Variants of a minibinder against an HTH cro/C1-type domain-containing protein

The target is an HTH cro/C1-type domain-containing protein from Alphaproteobacteria.

Target sequence: MDIRGLFGANVRRLRRAAGLSQEALAEQMGVDRAYISWIETGRQNVTLLSLWHASQALGVRPAALLDESHAIATEAAPADGKS

Starting binder sequence: SSPPAQFAQALVDLFAEDDSPEVRELGAAMREALRRALRSPDPAEGRRIREEIRRAGPESLAGVPEEIRRFALDILEVFVRQLRRINEEEVRAQ

Predicted complex (target, then binder):
């Protein structure tokens, strides 16, 4: 399991489900949009604080951010399929 | 690099970059709790570990805000639950 990829996939999924752009999520978290892009592509280390800030901005518990079930649905590749 | 070892490493990484002494101490307690869970597949041991962290929380984690402590316990519960599922799968396969 790659926790960075798992966290990033769930952030993207949950952000899209909330109807938020990367820029809008970044504003809620008090970070740059580039930071959100790094998270979603698995390039940002997963820390307690990053999980905390994402959970607060997205209104979810850690279980949703660490959920493995959705990483399988697309064969783990972020296909350009309008998810 | 077994699935249990991968979860233990993820927990190490999760808390390793925090520069707060209180959060580092919380991370150490959670790593020890996970290590104990890995040594014993018994579900009752997992329940005892979570209770110990909850009961010890304020005194051993006094500098950590309550909401952060709750958040960390939620993370631990996710990891423990996944490790038990994996252990059950491995036992059944053998």
């Amino acid at each position: 399991m790659d926790i960075r990829g798992l966290f990033g996939a769930n952030v993207r999924r949950l952000r899209r489900a909330a109807g938020l752009s990367q820029e809008a999520l970044a504003e809620q978290m008090g970070v740059d949009r580039a930071y959100i892009s790094w998270i979603e592509t698995g390039r940002q280390n997963v820390t307690l604080l990053s999980l905390w800030h994402a959970s607060q901005a997205l209104g979810v518990r850690p279980a949703a951010l660490l959920d493995e079930s959705h990483a399988i649905a697309t064969e783990a590749a972020p296909a350009d399929g309008k998810s | 690099s077994s699935p249990p070892a991968q979860f233990a490493q993820a927990l190490v990484d999760l808390f390793a970059e925090d520069d707060s002494p209180e959060v580092r101490e919380l991370g150490a307690a959670m790593r020890e709790a996970l290590r104990r869970a890995l040594r014993s597949p018994d579900p009752a041991e997992g329940r005892r570990i979570r209770e110990e962290i909850r009961r010890a929380g304020p005194e051993s984690l006094a500098g950590v805000p309550e909401e952060i402590r709750r958040f960390a316990l939620d993370i631990l519960e996710v990891f423990v639950r996944q490790l038990r599922r994996i252990n059950e799968e491995e036992v059944r396969a053998q």

None of these binders has been made or assayed; all structures and binding effects are predictions.

In trial 1, under L14→I, predicted binding to the target is far better. The leucine, in binder helix 1, touches target V46 and shares a backbone hydrogen bond with target L48. Isoleucine keeps both interactions and also packs against target T47, L48 and L51, suggesting that branching nearer the backbone fits this largely nonpolar patch. The variant becomes the incumbent, the design on which further mutations are made.

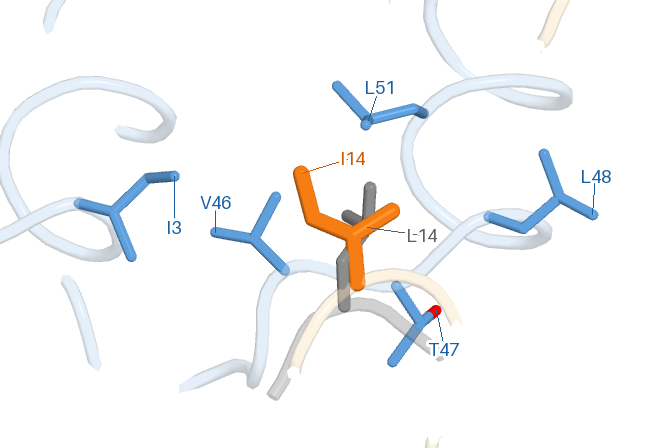
L14→I, with the old side chain in gray, the new one in orange, and target I3, V46, T47, L48 and L51 in blue. Here and below, any dashes link polar atoms that lie close in one sampled model; the discussion ignores those that don't recur across predictions.

In trial 2, the binder with E67→R and Q82→H is predicted to be much weaker than the incumbent. In helix 4, position 67 still rests on target W52, and H82 gains a hydrogen bond to target E68. Binder F7 adds packing, but I14 loses its backbone hydrogen bond and I75 trades target P62 for L66. The cost cannot be assigned to either mutation.

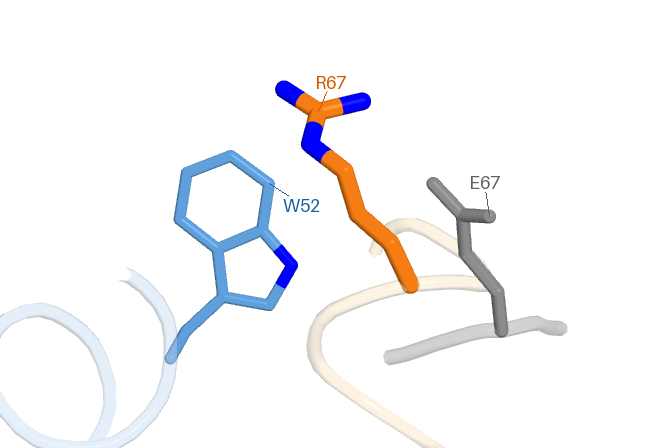
E67→R beside target W52.

In trial 3, the V23→A substitution sharply reduces predicted affinity. Valine reaches from helix 2 to target L48, whereas the shorter alanine makes no lasting contact, and binder F7 also leaves target M1. In this background, the valine probably helps to cover the target leucine.

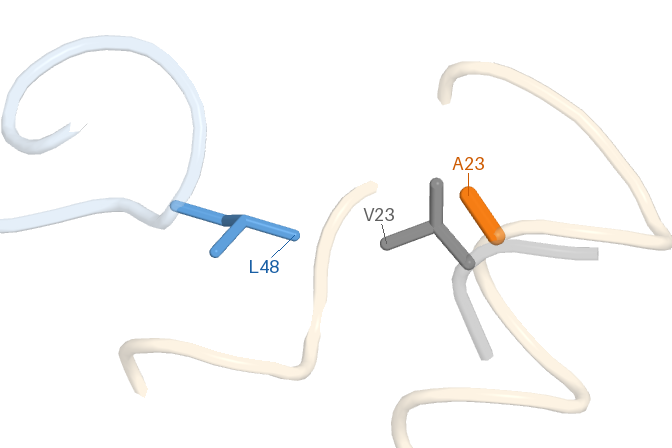
V23→A beside target L48.

Trial 4, I14→M with A37→V, gives a far worse predicted binder. Methionine retains target V46, T47 and L51 but loses both the packing and the hydrogen bond with L48. Binder position 37, in helix 2, stays off the target. A poor fit of the flexible methionine is plausible, although the mutations are not separated.

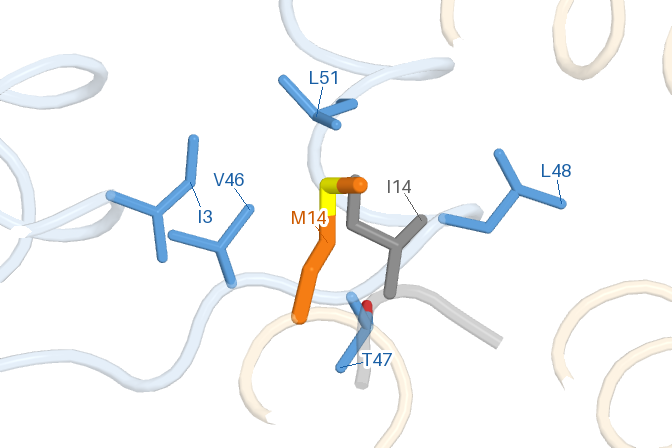
I14→M among target I3, V46, T47, L48 and L51.

In trial 5, under I14→V, modelled binding is far worse. Valine preserves the backbone hydrogen bond and the contacts with target V46 and T47, but no longer packs against L48 or L51. It branches like isoleucine and is one carbon smaller, so reach appears to matter as well as branching.

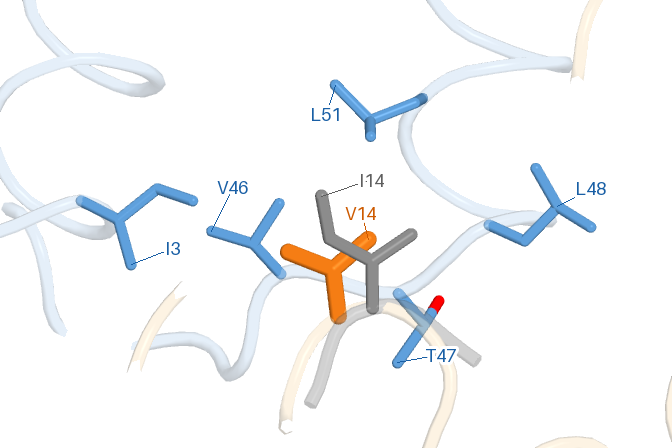
I14→V among target I3, V46, T47, L48 and L51.

In trial 6, the binder with D74→F is expected to be much weaker than the incumbent. The aspartate, in helix 4, forms a salt bridge with target R61 and lies against P62. The variant cannot be placed reliably on the target, perhaps because a bulky, uncharged ring cannot pair with the arginine.

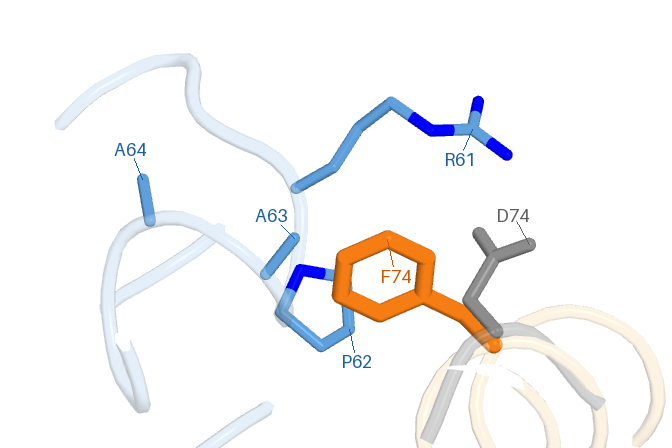
D74→F laid onto the earlier design's pose, near target R61, P62, A63 and A64.

In trial 7, the I14→M and P43→A substitutions greatly reduce computed affinity. Binder position 43, in helix 3, lies outside the interface. Methionine keeps the backbone hydrogen bond this time, yet again fails to pack against target L48. That shared loss in both methionine variants points to side-chain fit more than to the hydrogen bond.

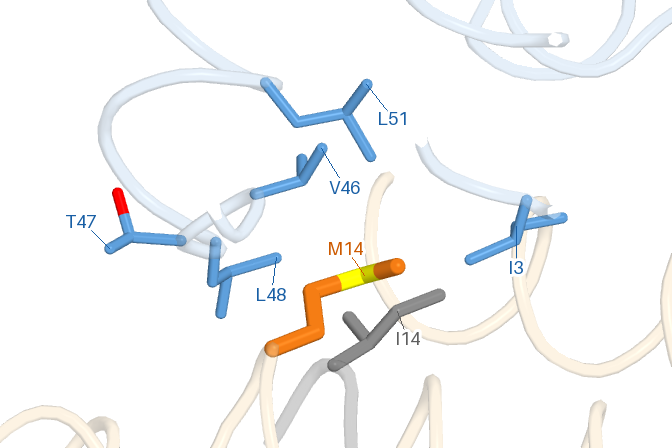
I14→M with target I3, V46, T47, L48 and L51.

Trial 8, G63→D with I68→T, yields a far worse predicted binder. Binder G63 sits in a loop off the interface, while I68, in helix 4, leans on target W52. No dependable complex emerges for the variant. Threonine may cover the tryptophan poorly, or the loop may need the flexibility of glycine.

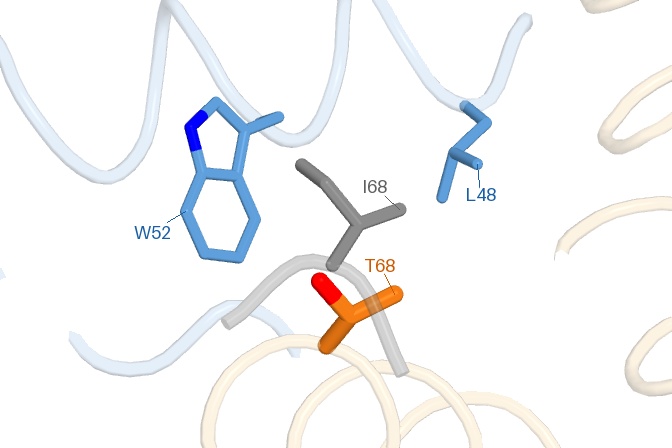
I68→T near target L48 and W52.

In trial 9, under F79→W, predicted binding is much worse. The phenylalanine, in helix 4, only grazes target I3 and L66, and the variant's placement is uncertain. The larger indole may crowd the interface or the binder's own core.

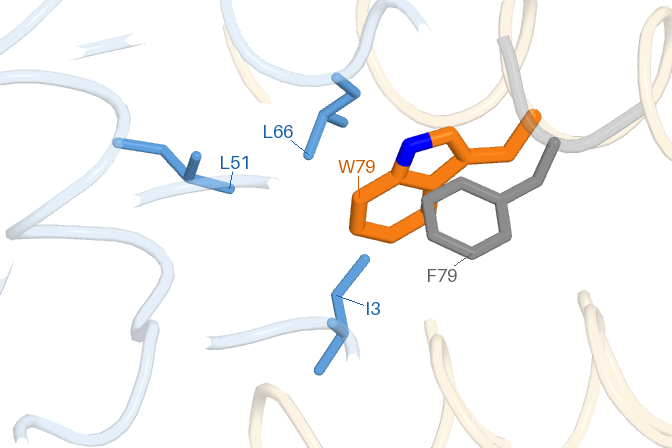
F79→W near target I3, L51 and L66.

In trial 10, the binder with S60→I and A72→K is predicted to be stronger than the incumbent. Position 60, in helix 3, remains off the target, while K72, in helix 4, newly meets target L48, presumably through the nonpolar stem of the lysine. Binder F7 gains target I3 and L6, although binder I14 gives up its backbone hydrogen bond and its contact with target L51. Neither mutation can be credited alone, and both are carried forward.

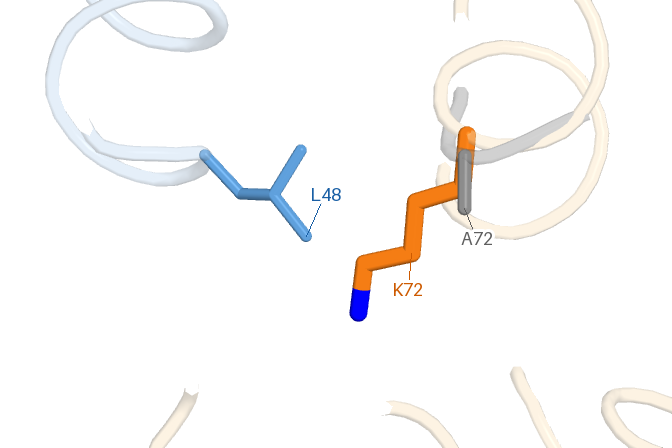
A72→K beside target L48.

In trial 11, the F71→W and V78→R substitutions strongly reduce predicted affinity. In helix 4, F71 lies against target L51, W52 and P62, and V78 against target A63 and L66. The variant has no well-defined binding mode. Extra bulk at the first site or a charge at the second could each disrupt this nonpolar face.

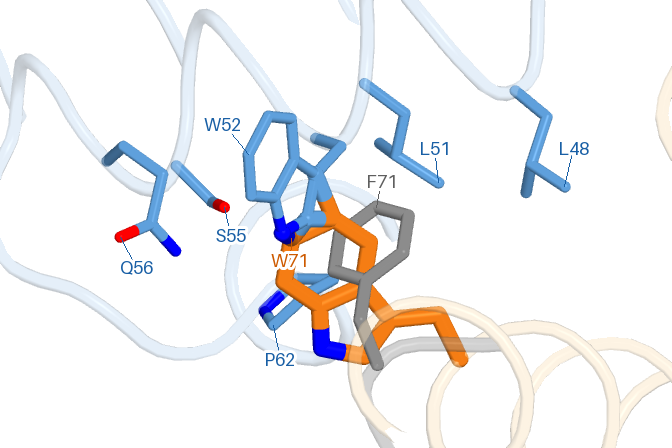
F71→W among target L48, L51, W52, S55, Q56 and P62.

Trial 12, L11→H, gives a much worse modelled binder. Both side chains, in helix 1, merely brush target I3 and L66. Binder Q6 loses its hydrogen bond to target M1, while binder I68 gains contact with target W52. These shifts hardly explain so large a drop, which may reflect a polar ring in a position suited to leucine.

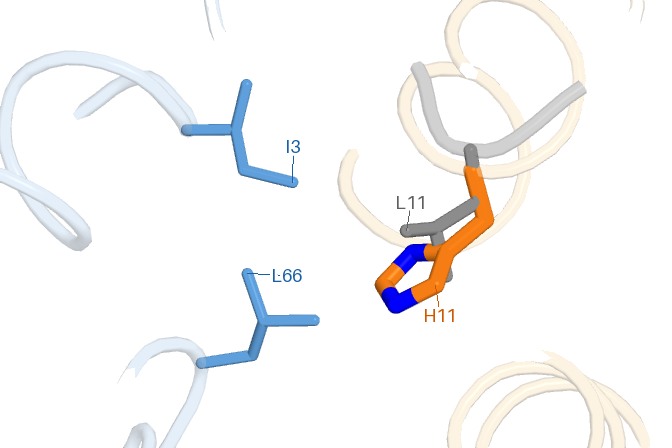
L11→H near target I3 and L66.

In trial 13, under E90→L, predicted binding is better. This helix 4 position has no persistent contact with the target before or after, so the contacts do not explain the gain. The mutation is kept in the new incumbent.

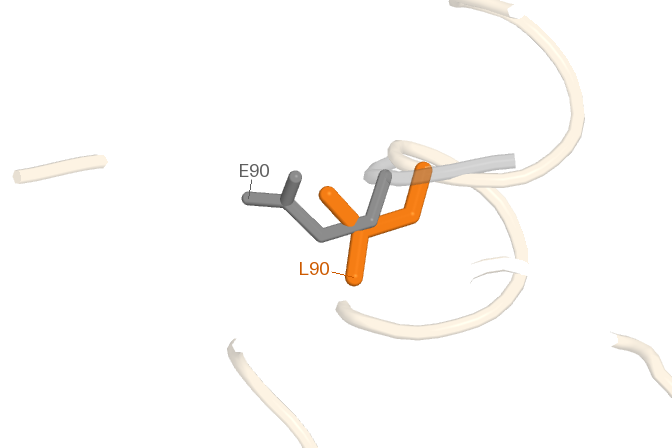
E90→L, with no target residue close enough to be drawn.

In trial 14, the binder with Q6→S and D74→E is predicted to be comparable to the incumbent. Serine, in helix 1, loses the hydrogen bond to the backbone of target M1. Glutamate loses the one to target A63 but keeps the R61 salt bridge and P62 packing, suggesting that the charge matters more than these hydrogen bonds. Neither mutation is kept.

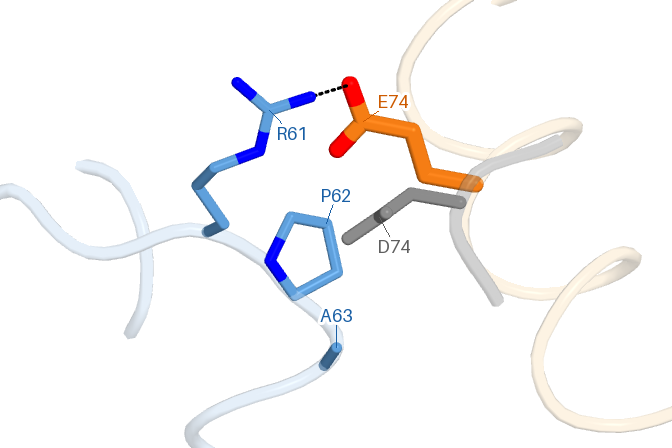
D74→E near target R61, P62 and A63.

In trial 15, the D74→L substitution greatly reduces expected affinity. Leucine resembles aspartate in shape but can neither pair with target R61 nor accept a side-chain hydrogen bond from the A63 backbone, and no reliable complex results. Together with the phenylalanine and glutamate variants, this argues for an acid at binder position 74.

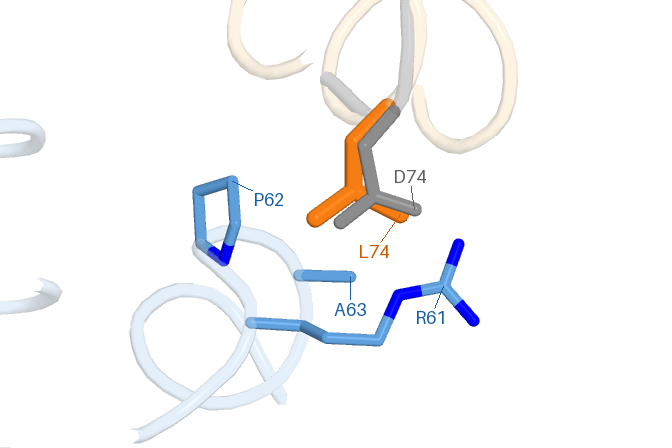
D74→L laid onto the earlier design's pose, near target R61, P62 and A63.

Trial 16, P3→Y with E67→F, produces a worse predicted binder. The proline, in helix 1, scarcely meets target M1, whereas tyrosine packs against target M1 and E68 and hydrogen-bonds to the latter. Binder position 67 stays on target W52. The added contacts do not account for the decline.

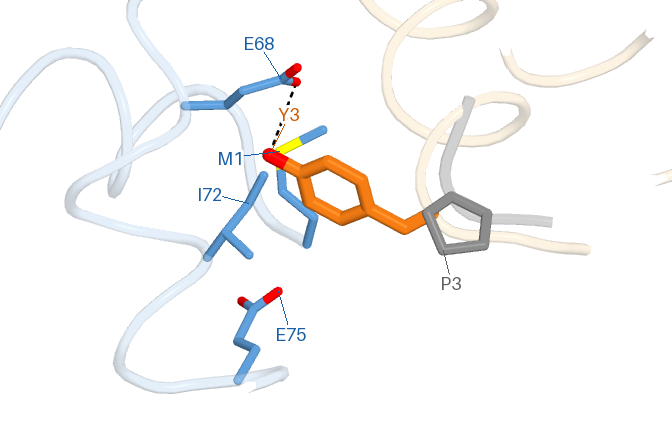
P3→Y near target M1, E68, I72 and E75.

In trial 17, the V23→A substitution enhances predicted affinity and is carried forward. Unlike in trial 3, the valine now only skims target L48, as does alanine, so there is little packing to lose. Binder K72, which reaches that leucine in trial 10, may have made the valine dispensable, although the contacts do not show why alanine is better.

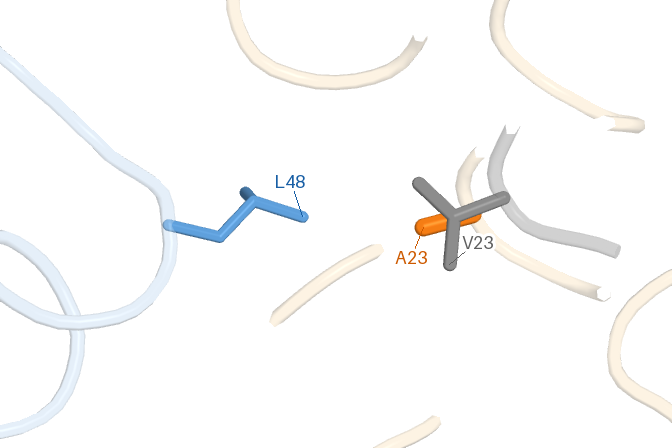
V23→A next to target L48.

In trial 18, under F7→L and V78→E, computed binding is worse. In helix 1, F7 spans target M1, I3, L6, L66 and E68, and leucine lets go of M1 and L66. Binder E78 loses target A63 and brings a negative charge near target E68, while binder D74 loses its hydrogen bond to target A63. Reduced packing and repulsion may both contribute.

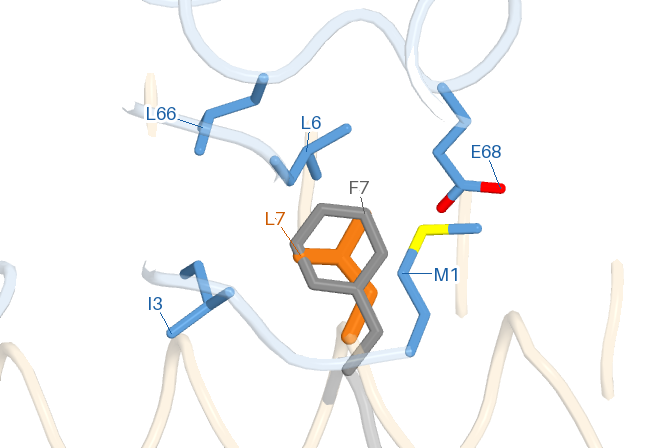
F7→L among target M1, I3, L6, L66 and E68.

In trial 19, the binder with F7→L and I14→H is predicted to be far weaker than the incumbent. Binder L7 retains only target L6, and H14 leaves target V46, T47 and L48 for I3. Binder D18 also loses target L48. A new salt bridge from binder R81 to target E68 apparently cannot offset the lost packing.

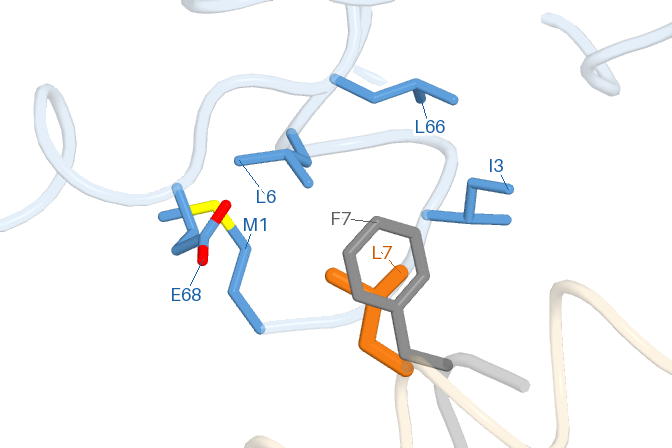
F7→L with target M1, I3, L6, L66 and E68.

The best design overall is that of trial 17. It carries L14→I, V23→A, S60→I, A72→K and E90→L, ranks far above the start, and has a confidently predicted interface.

Final binder sequence: SSPPAQFAQALVDIFAEDDSPEARELGAAMREALRRALRSPDPAEGRRIREEIRRAGPEILAGVPEEIRRFKLDILEVFVRQLRRINEELVRAQ

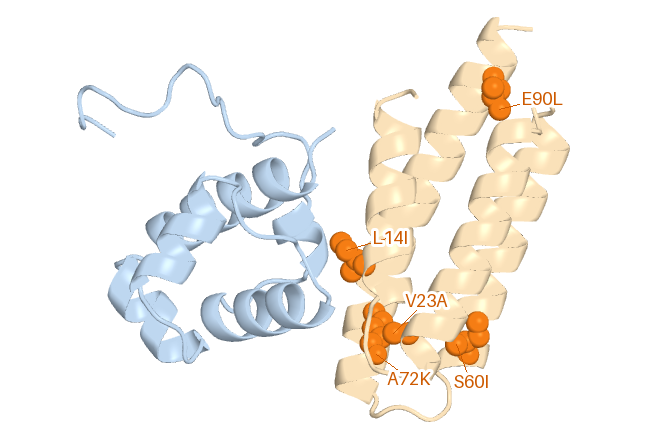
The final complex, with the target in pale blue, the binder in pale orange, and side chains that differ from the start as orange spheres.

The predictions favor a binder that covers this target's nonpolar surface with helices 1 and 4. In helix 1, they favor isoleucine at position 14, against target V46, T47 and L48; it is the only residue tried there that packs against L48. Phenylalanine appears preferable at position 7, over target M1, I3, L6 and L66, although leucine is tried only alongside other mutations. In helix 4, the favored design places E67, I68 and F71 around target W52, and the aliphatic I75 and V78 over target P62, A63 and L66. An acid at binder position 74 pairs with target R61, and binder R85 with target E68.

The predictions also favor I60 with K72, and L90, while A23 helps only in the background that contains them. They disfavor a nonpolar residue at binder position 74, histidine at 11 and tryptophan at 79. Paired mutations suggest, less firmly, avoiding threonine at 68, tryptophan at 71, a charge of either sign at 78, and arginine or phenylalanine at 67.